Researcher: The target is the DUF1795 domain-containing protein from Natronosporangium hydrolyticum.

Target sequence: MTAGRGVTQYEHPSAAFMLSLPEQWERIEDIEGVALVAVEPPRGPWFRANVVVTIGQIEPGAPVTDWQDETLELLRQTLQEFVLIDVADGELAGAPARRTLAHHTIEDEEAVNAVVIEQWAVVAGGLGFTLTASVAALEYADYADLFYRVAAGFRPDPEFVP

Starting minibinder: MRRLIAIAYAFIDYLLFAMEHGLSPESLNKIKAAASKYIQMLERLKEESDEEDKKAIEAIIEFLSGEKETIDEEFLERLSERFKEILKA

Backbone model:
């Protein structure tokens, strides 16, 4: 399982957060509205697994469930054939977090591709983060442990000033 | 166990989707190539399931292993609803 080979600590250039990422994945940081896209190397025509990090401003002290509700509603509005599978409470690096597991599809011309997303909503201070991992639905069983390790390495930087 | 149920539910939902859009030879080949890991997971879930859920799980395993060329969509739908109920609790 290639996903089990080394993950390394990644520190975002803004210093707003750190997380664990597979060493060989490409990092793309200069995309409007998105702090990070980390993507698996190409595997021919196969869907490239990826992790996307976004940062939004929230009311200080707002509960993580408010942030999750906002981000989940956006997923429902924008993703094709969206199906919620699971929602769970938790913490990432001591910060309140909530996990969403969902299925959706991506359609091009004559092909419909099934994708699983695993998203963590995290609040720290006045910021809301989302970590969204995506993989072909058929391959989720192979990537689930990796996505957990990526999220478990997430740390908002307590020194970050926007 | 909850994590295994969530992974299995995602897979069952994928199978229902694939059947709804027609199982192409390419899709079927991909499913068979991935089958061993899902069979292992389903065997573990079966051990914790009641007799009716075991029956549905066994039908999926027989399909994945190649013992049967098709699977009755009703087994998939039943298990999907069952796992959804468990995950909502």
């Amino acid at each position: 399982m290639t996903a089990g080979r080394g993950v390394t600590q990644y520190e975002h250039p803004s210093a707003a957060f750190m997380l664990s990422l597979p060493e060989q994945w490409e990092r793309i940081e200069d995309i409007e509205g998105v702090a990070l896209v980390a993507v698996e190397p190409p595997r021919g025509p196969w869907f490239r697994a990826n992790v996307v990090v976004t940062i939004g401003q929230i009311e200080p002290g707002a509960p993580v469930t408010d942030w999750q509700d906002e981000t989940l509603e956006l997923l429902r509005q924008t993703l094709q054939e969206f199906v919620l599978i699971d929602v769970a409470d938790g913490e990432l690096a001591g910060a309140p977090a909530r996990r969403t597991l969902a299925h959706h599809t991506i359609e091009d011309e004559e092909a419909v591709n099934a994708v699983v997303i695993e998203q963590w909503a995290v609040v720290a201070g006045g910021l809301g983060f989302t970590l969204t991992a995506s993989v072909a639905a058929l391959e989720y069983a192979d990537y689930a442990d990796l996505f957990y390790r990526v999220a478990a390495g997430f740390r908002p930087d307590p020194e970050f000033v926007p | 166990m909850r994590r295994l149920i969530a992974i299995a539910y995602a897979f069952i939902d994928y199978l229902l989707f694939a059947m709804e859009h027609g199982l192409s030879p390419e899709s079927l080949n991909k499913i068979k190539a991935a089958a061993s890991k899902y069979i292992q997971m389903l065997e573990r879930l079966k051990e914790e399931s009641d007799e009716e859920d075991k029956k549905a799980i066994e039908a999926i395993i027989e399909f994945l292993s190649g013992e049967k060329e098709t699977i009755d969509e009703e087994f998939l739908e039943r298990l999907s609803e069952r796992f959804k109920e468990i995950l909502k609790a």

Modeller: All structures and binding outcomes here are computed estimates, and none has been measured.

Researcher: The first design changes A to R at position 34 and S to P at position 36, both in the binder's second helix. How does it compare?

Modeller: The starting binder has no reliable placement, so there are no old contacts to describe. The new design is far superior by the score and becomes the parent. R34 lies against the target's L138 and E139 and forms salt bridges with E139 and D142, despite the like-charged target R43 nearby. P36 makes no lasting contact. Pairing arginine with an acidic patch is a plausible cause, but the two substitutions are not separated.

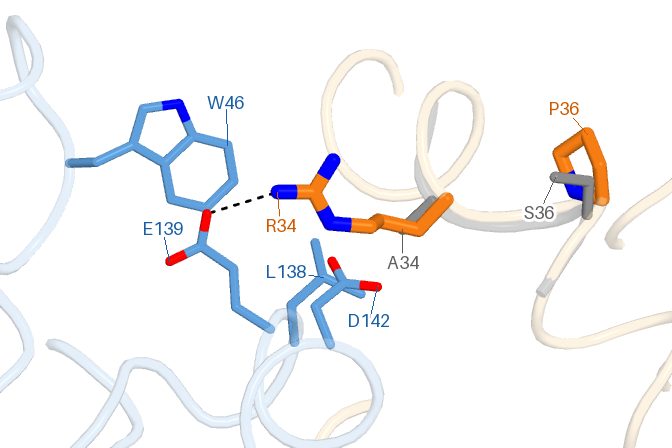
A to R at position 34 and S to P at position 36, with old side chains gray, new ones orange, and target W46, L138, E139 and D142 blue. Each close-up shows one of several predicted models, with close polar atoms joined by dashes; a bond that most other predictions lack is treated as absent in the text.

Researcher: What about R to L at position 3 with H to I at position 21?

Modeller: Both are in the first helix. R3 forms a salt bridge with target D145, hydrogen-bonds to the backbone of A144, and rests on A144 and Y148. H21 touches target V112. By the score this design is far inferior, with no dependable pose. Leucine cannot make arginine's polar bonds, though either substitution could be responsible.

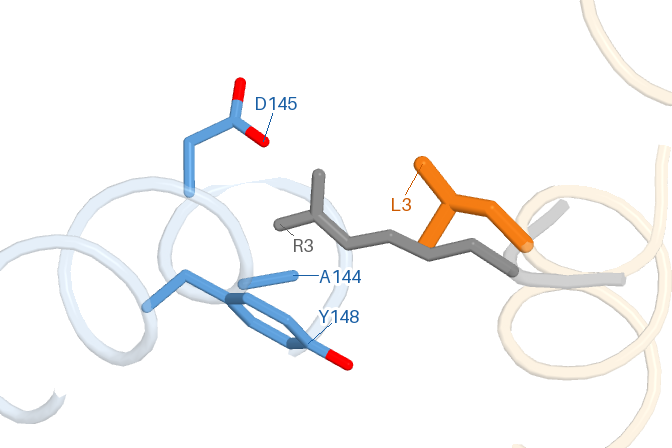
R to L at position 3, laid onto the parent's pose, beside target A144, D145 and Y148.

Researcher: And A to H at position 6 with K to E at position 37?

Modeller: A6 only grazes target I85, D86 and L101, while K37 lies on target A141 and pairs with D142. The result is far inferior by the score, and the binder's placement becomes uncertain. Histidine may crowd the target's strands, or glutamate may repel D142, or both.

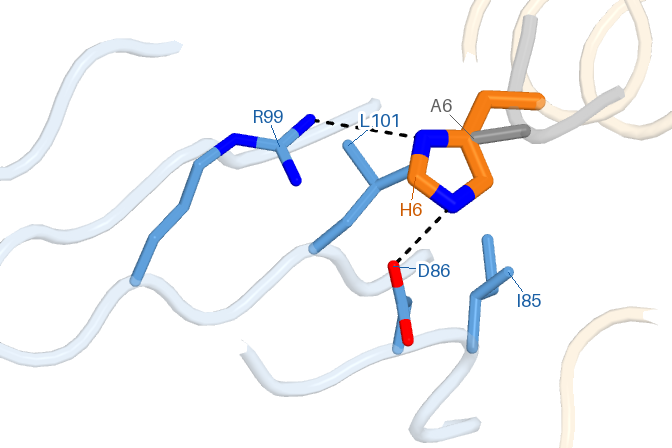
A to H at position 6, with target I85, D86, R99 and L101.

Researcher: What does I to Y at position 7 do alone?

Modeller: I7, in the first helix, nestles against Y140 and A141 on a target helix. Tyrosine makes the design far inferior by the score, and no convincing complex emerges. The ring is probably too large for the space that isoleucine fills.

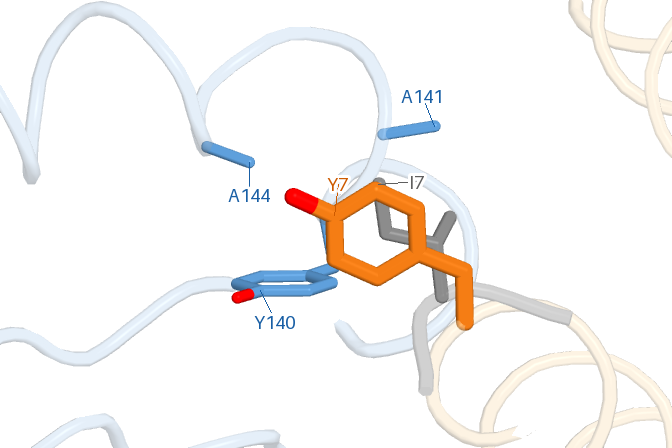
I to Y at position 7, with target Y140, A141 and A144.

Researcher: Take R to H at position 2 with R to Y at position 34.

Modeller: R2 has a salt bridge to target D86, and R34 has its bridges to E139 and D142. This design is about level by the score, so the parent stays. H2 touches D86 and hydrogen-bonds to it. Y34 hydrogen-bonds to E139 and D142 and lies against them, W46 and L138, while the binder's Y38 gains contact with L138. Hydrogen bonds and extra packing may compensate for the salt bridges, although one substitution could be masking the other.

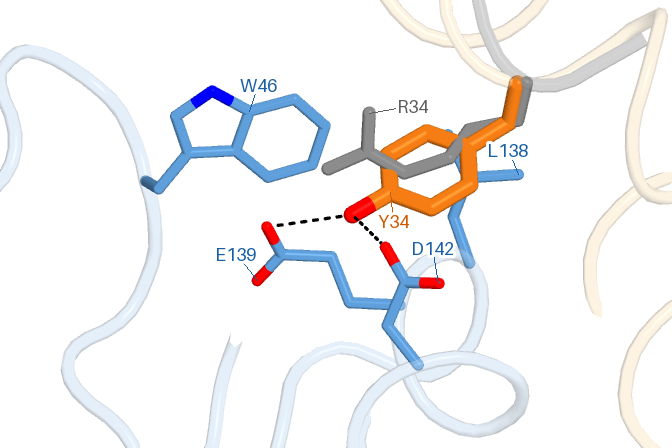
R to Y at position 34, with target W46, L138, E139 and D142.

Researcher: How about R to V at position 3 by itself?

Modeller: That replaces the arginine reaching target A144, D145 and Y148. The design comes out far inferior by the score, without a trustworthy pose. This isolates position 3 and suggests that it needs arginine's reach and polar tip, which neither valine nor leucine supplies.

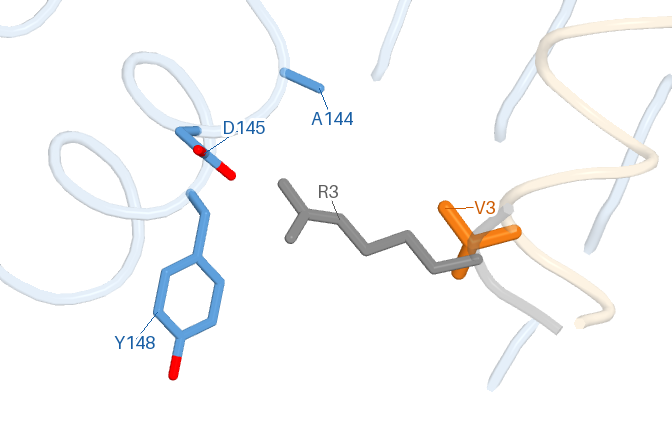
R to V at position 3, with target A144, D145 and Y148.

Researcher: And Y to M at position 14?

Modeller: Y14, in the first helix, covers target A114, A137 and L138. With methionine the design is far inferior by the score and has no settled placement. Hydrophobicity alone seems insufficient, and this patch may need a broad, rigid ring.

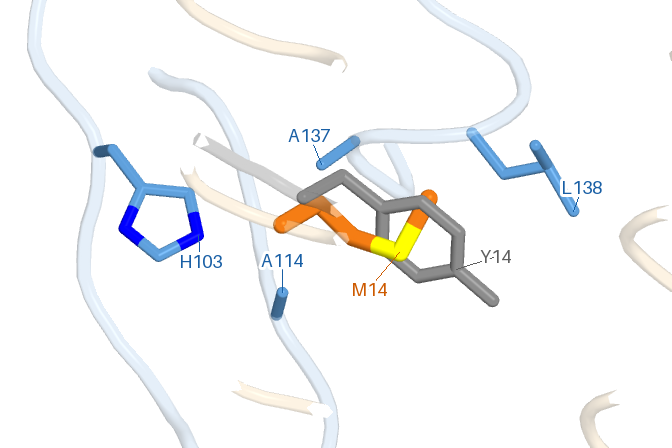
Y to M at position 14, with target H103, A114, A137 and L138.

Researcher: What happens with Y to W at position 9 and R to H at position 34?

Modeller: Y9 leans on I85 in a target strand, and R34 meets L138, E139 and D142. By the score the pair is far inferior, leaving the pose unresolved. Tryptophan may be too bulky, or histidine too short to bond as arginine and tyrosine do. The blame cannot be divided.

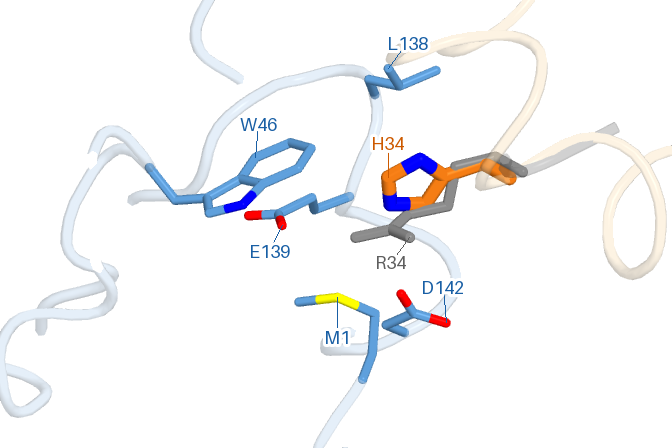
R to H at position 34, with target M1, W46, L138, E139 and D142.

Researcher: Consider A to V at position 10 with R to Q at position 34.

Modeller: A10 lightly brushes target I85, H103, V116 and Y140, and R34 bridges to the two acids. This design is inferior by the score. V10 presses on target V116, A137 and Y140. Q34 keeps L138 and hydrogen-bonds to D142, but loses E139, and the binder's L87 leaves target I85. Weaker engagement of the acids may matter, or valine may overfill its site.

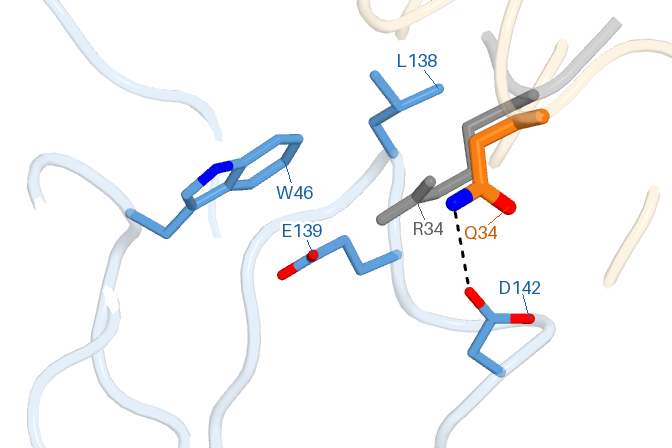
R to Q at position 34, with target W46, L138, E139 and D142.

Researcher: What of R to K at position 2?

Modeller: R2 pairs with target D86. The lysine version is far inferior by the score, and its placement is unreliable. Positive charge alone apparently does not suffice. Since histidine is tolerated alongside Y34, a flat hydrogen-bonding group may suit D86, but the contacts do not explain so large a drop.

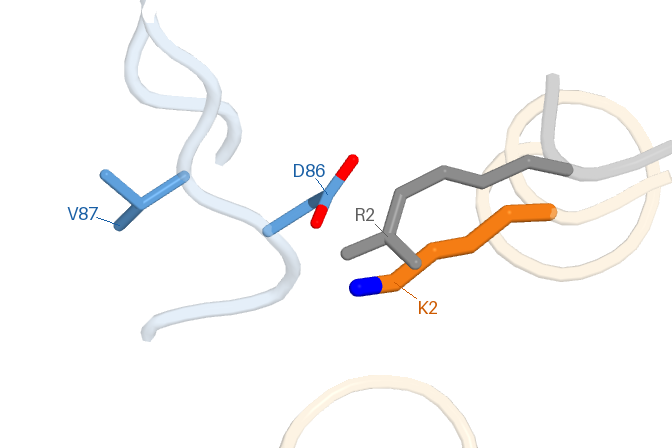
R to K at position 2, with target D86 and V87.

Researcher: And I to V at position 7 with L to F at position 87?

Modeller: I7 sits on target Y140 and A141, and L87, in the fourth helix, on target I85 and D86. The combination is inferior by the score. Both new residues keep the same partners, so the contacts give no clear reason. Valine may underfill a site that tyrosine overfills, or phenylalanine may fit less well.

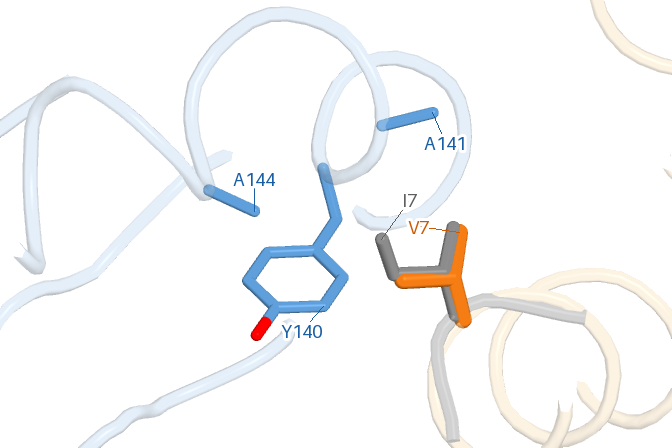
I to V at position 7, with target Y140, A141 and A144.

Researcher: How does D to Y at position 13 fare?

Modeller: D13, in the first helix, touches H103 on a target strand. By the score this design is far superior, and it becomes the parent. Y13 keeps H103 and adds target V83. Elsewhere, the binder's A6 settles against D86, while K37 loses its salt bridge to D142. The longer side chain probably covers the strands better, and removing a negative charge may help against this acidic target.

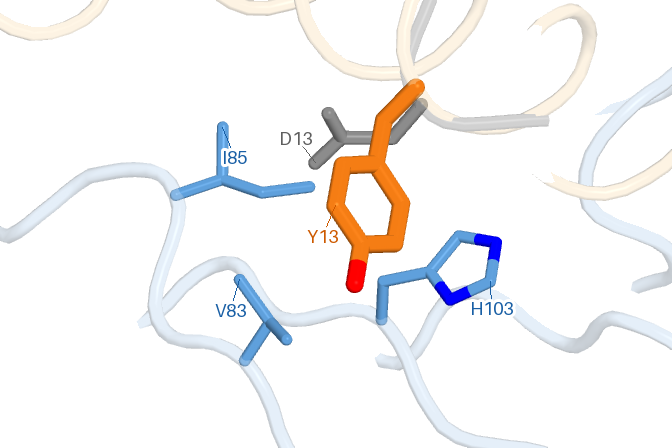
D to Y at position 13, with target V83, I85 and H103.

Researcher: From there, what about Y to R at position 13 with K to R at position 37?

Modeller: Y13 rests on target V83 and H103, and K37 now touches only target A141. The design is superior by the score, so both substitutions carry forward in a new parent. R13 retains both partners, suggesting that reach matters more there than a ring. R37 keeps A141, hydrogen-bonds to its backbone and restores the bridge to D142. Those bonds may explain the gain, though neither substitution is isolated. The binder's E20 also comes near the like-charged target E81.

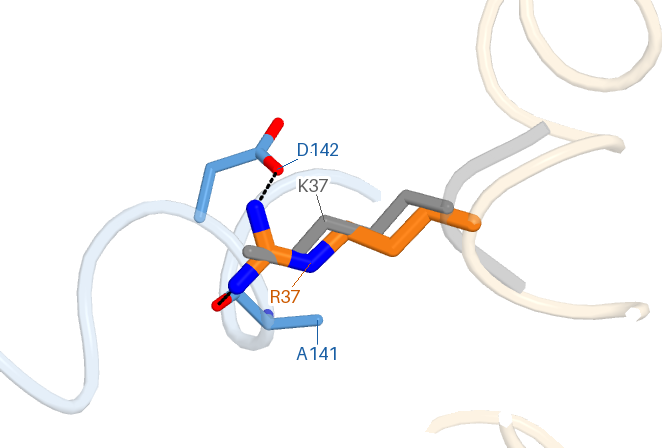
K to R at position 37, with target A141 and D142.

Researcher: What about I to Y at position 7 with Y to H at position 14?

Modeller: I7 contacts target Y140 and A141, and Y14 spans target A114, A137 and L138. This one is far inferior by the score, with no credible pose. Y7 alone has that effect in an earlier parent, so the cost of the smaller, more polar ring at position 14 is unknown.

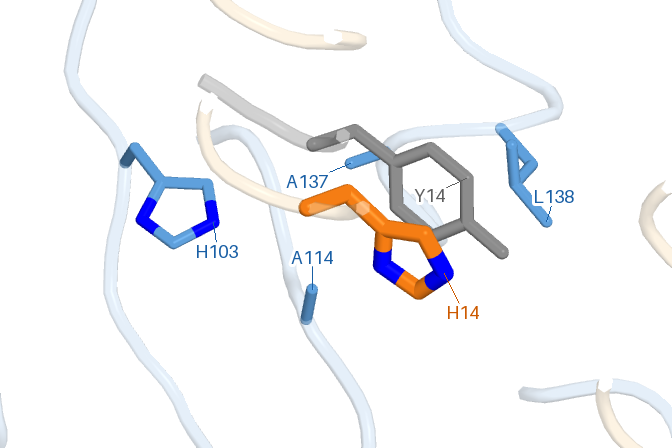
Y to H at position 14, with target H103, A114, A137 and L138.

Researcher: And Y to N at position 38 with S to Y at position 80?

Modeller: Y38, in the second helix, hydrogen-bonds to the backbone of target L138 and touches A141. S80, in the fourth, has no consistent contact. The score is essentially unchanged, and the parent stands. N38 keeps the hydrogen bond but loses A141, and Y80 just grazes target V83. The binder's R13 leaves V83 and F17 leaves target N113, while E20 moves away from E81. Small gains and losses may cancel.

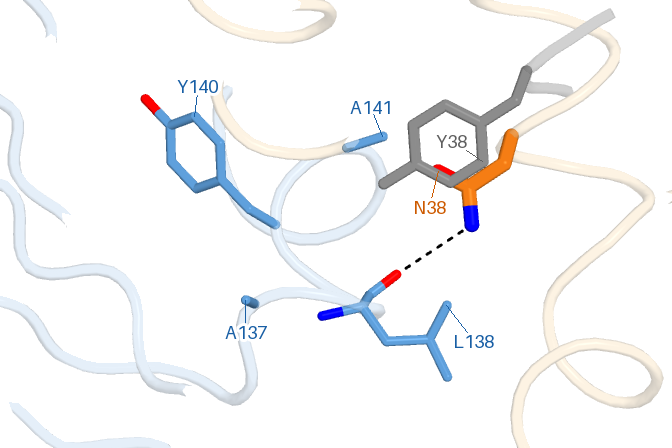
Y to N at position 38, with target A137, L138, Y140 and A141.

Researcher: Which design is best overall?

Modeller: The one carrying R13, R34, P36 and R37. It is far superior to the start by the score, and its interface is predicted with confidence.

Final sequence: MRRLIAIAYAFIRYLLFAMEHGLSPESLNKIKARAPRYIQMLERLKEESDEEDKKAIEAIIEFLSGEKETIDEEFLERLSERFKEILKA

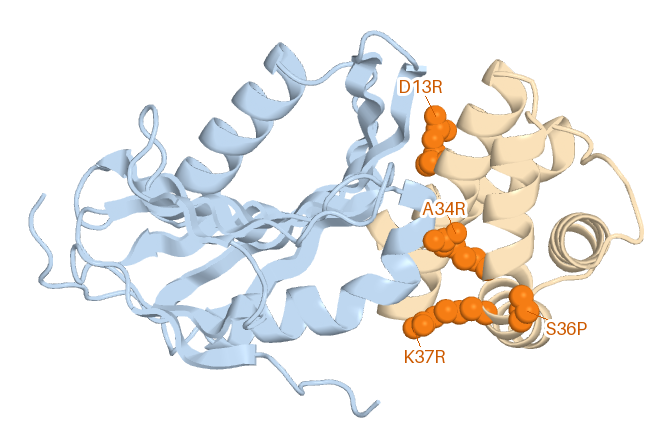
The final complex, with the target pale blue, the binder pale orange, and side chains that differ from the start as orange spheres.

Researcher: What does this target want from a binder?

Modeller: The predictions favor close-fitting hydrophobic contacts bordered by bonds to the target's acids. In the first helix, that means isoleucine at position 7 against target Y140 and A141, tyrosine at 14 over A114, A137 and L138, and a long side chain at 13 reaching V83 and H103. The binder's F11, F17 and I31 add packing but are never varied.

Around these, they favor arginine at position 3 for target D145, at 2 for D86, at 37 for A141 and D142, and at 34 for E139 and D142. H2 with Y34 is a comparable alternative.

They argue against valine at 3, tyrosine at 7, methionine at 14, lysine at 2 and aspartate at 13. Less certainly, because these changes come only in pairs, they discourage larger residues at 6, 9 and 10, and an acid at 37 facing target D142.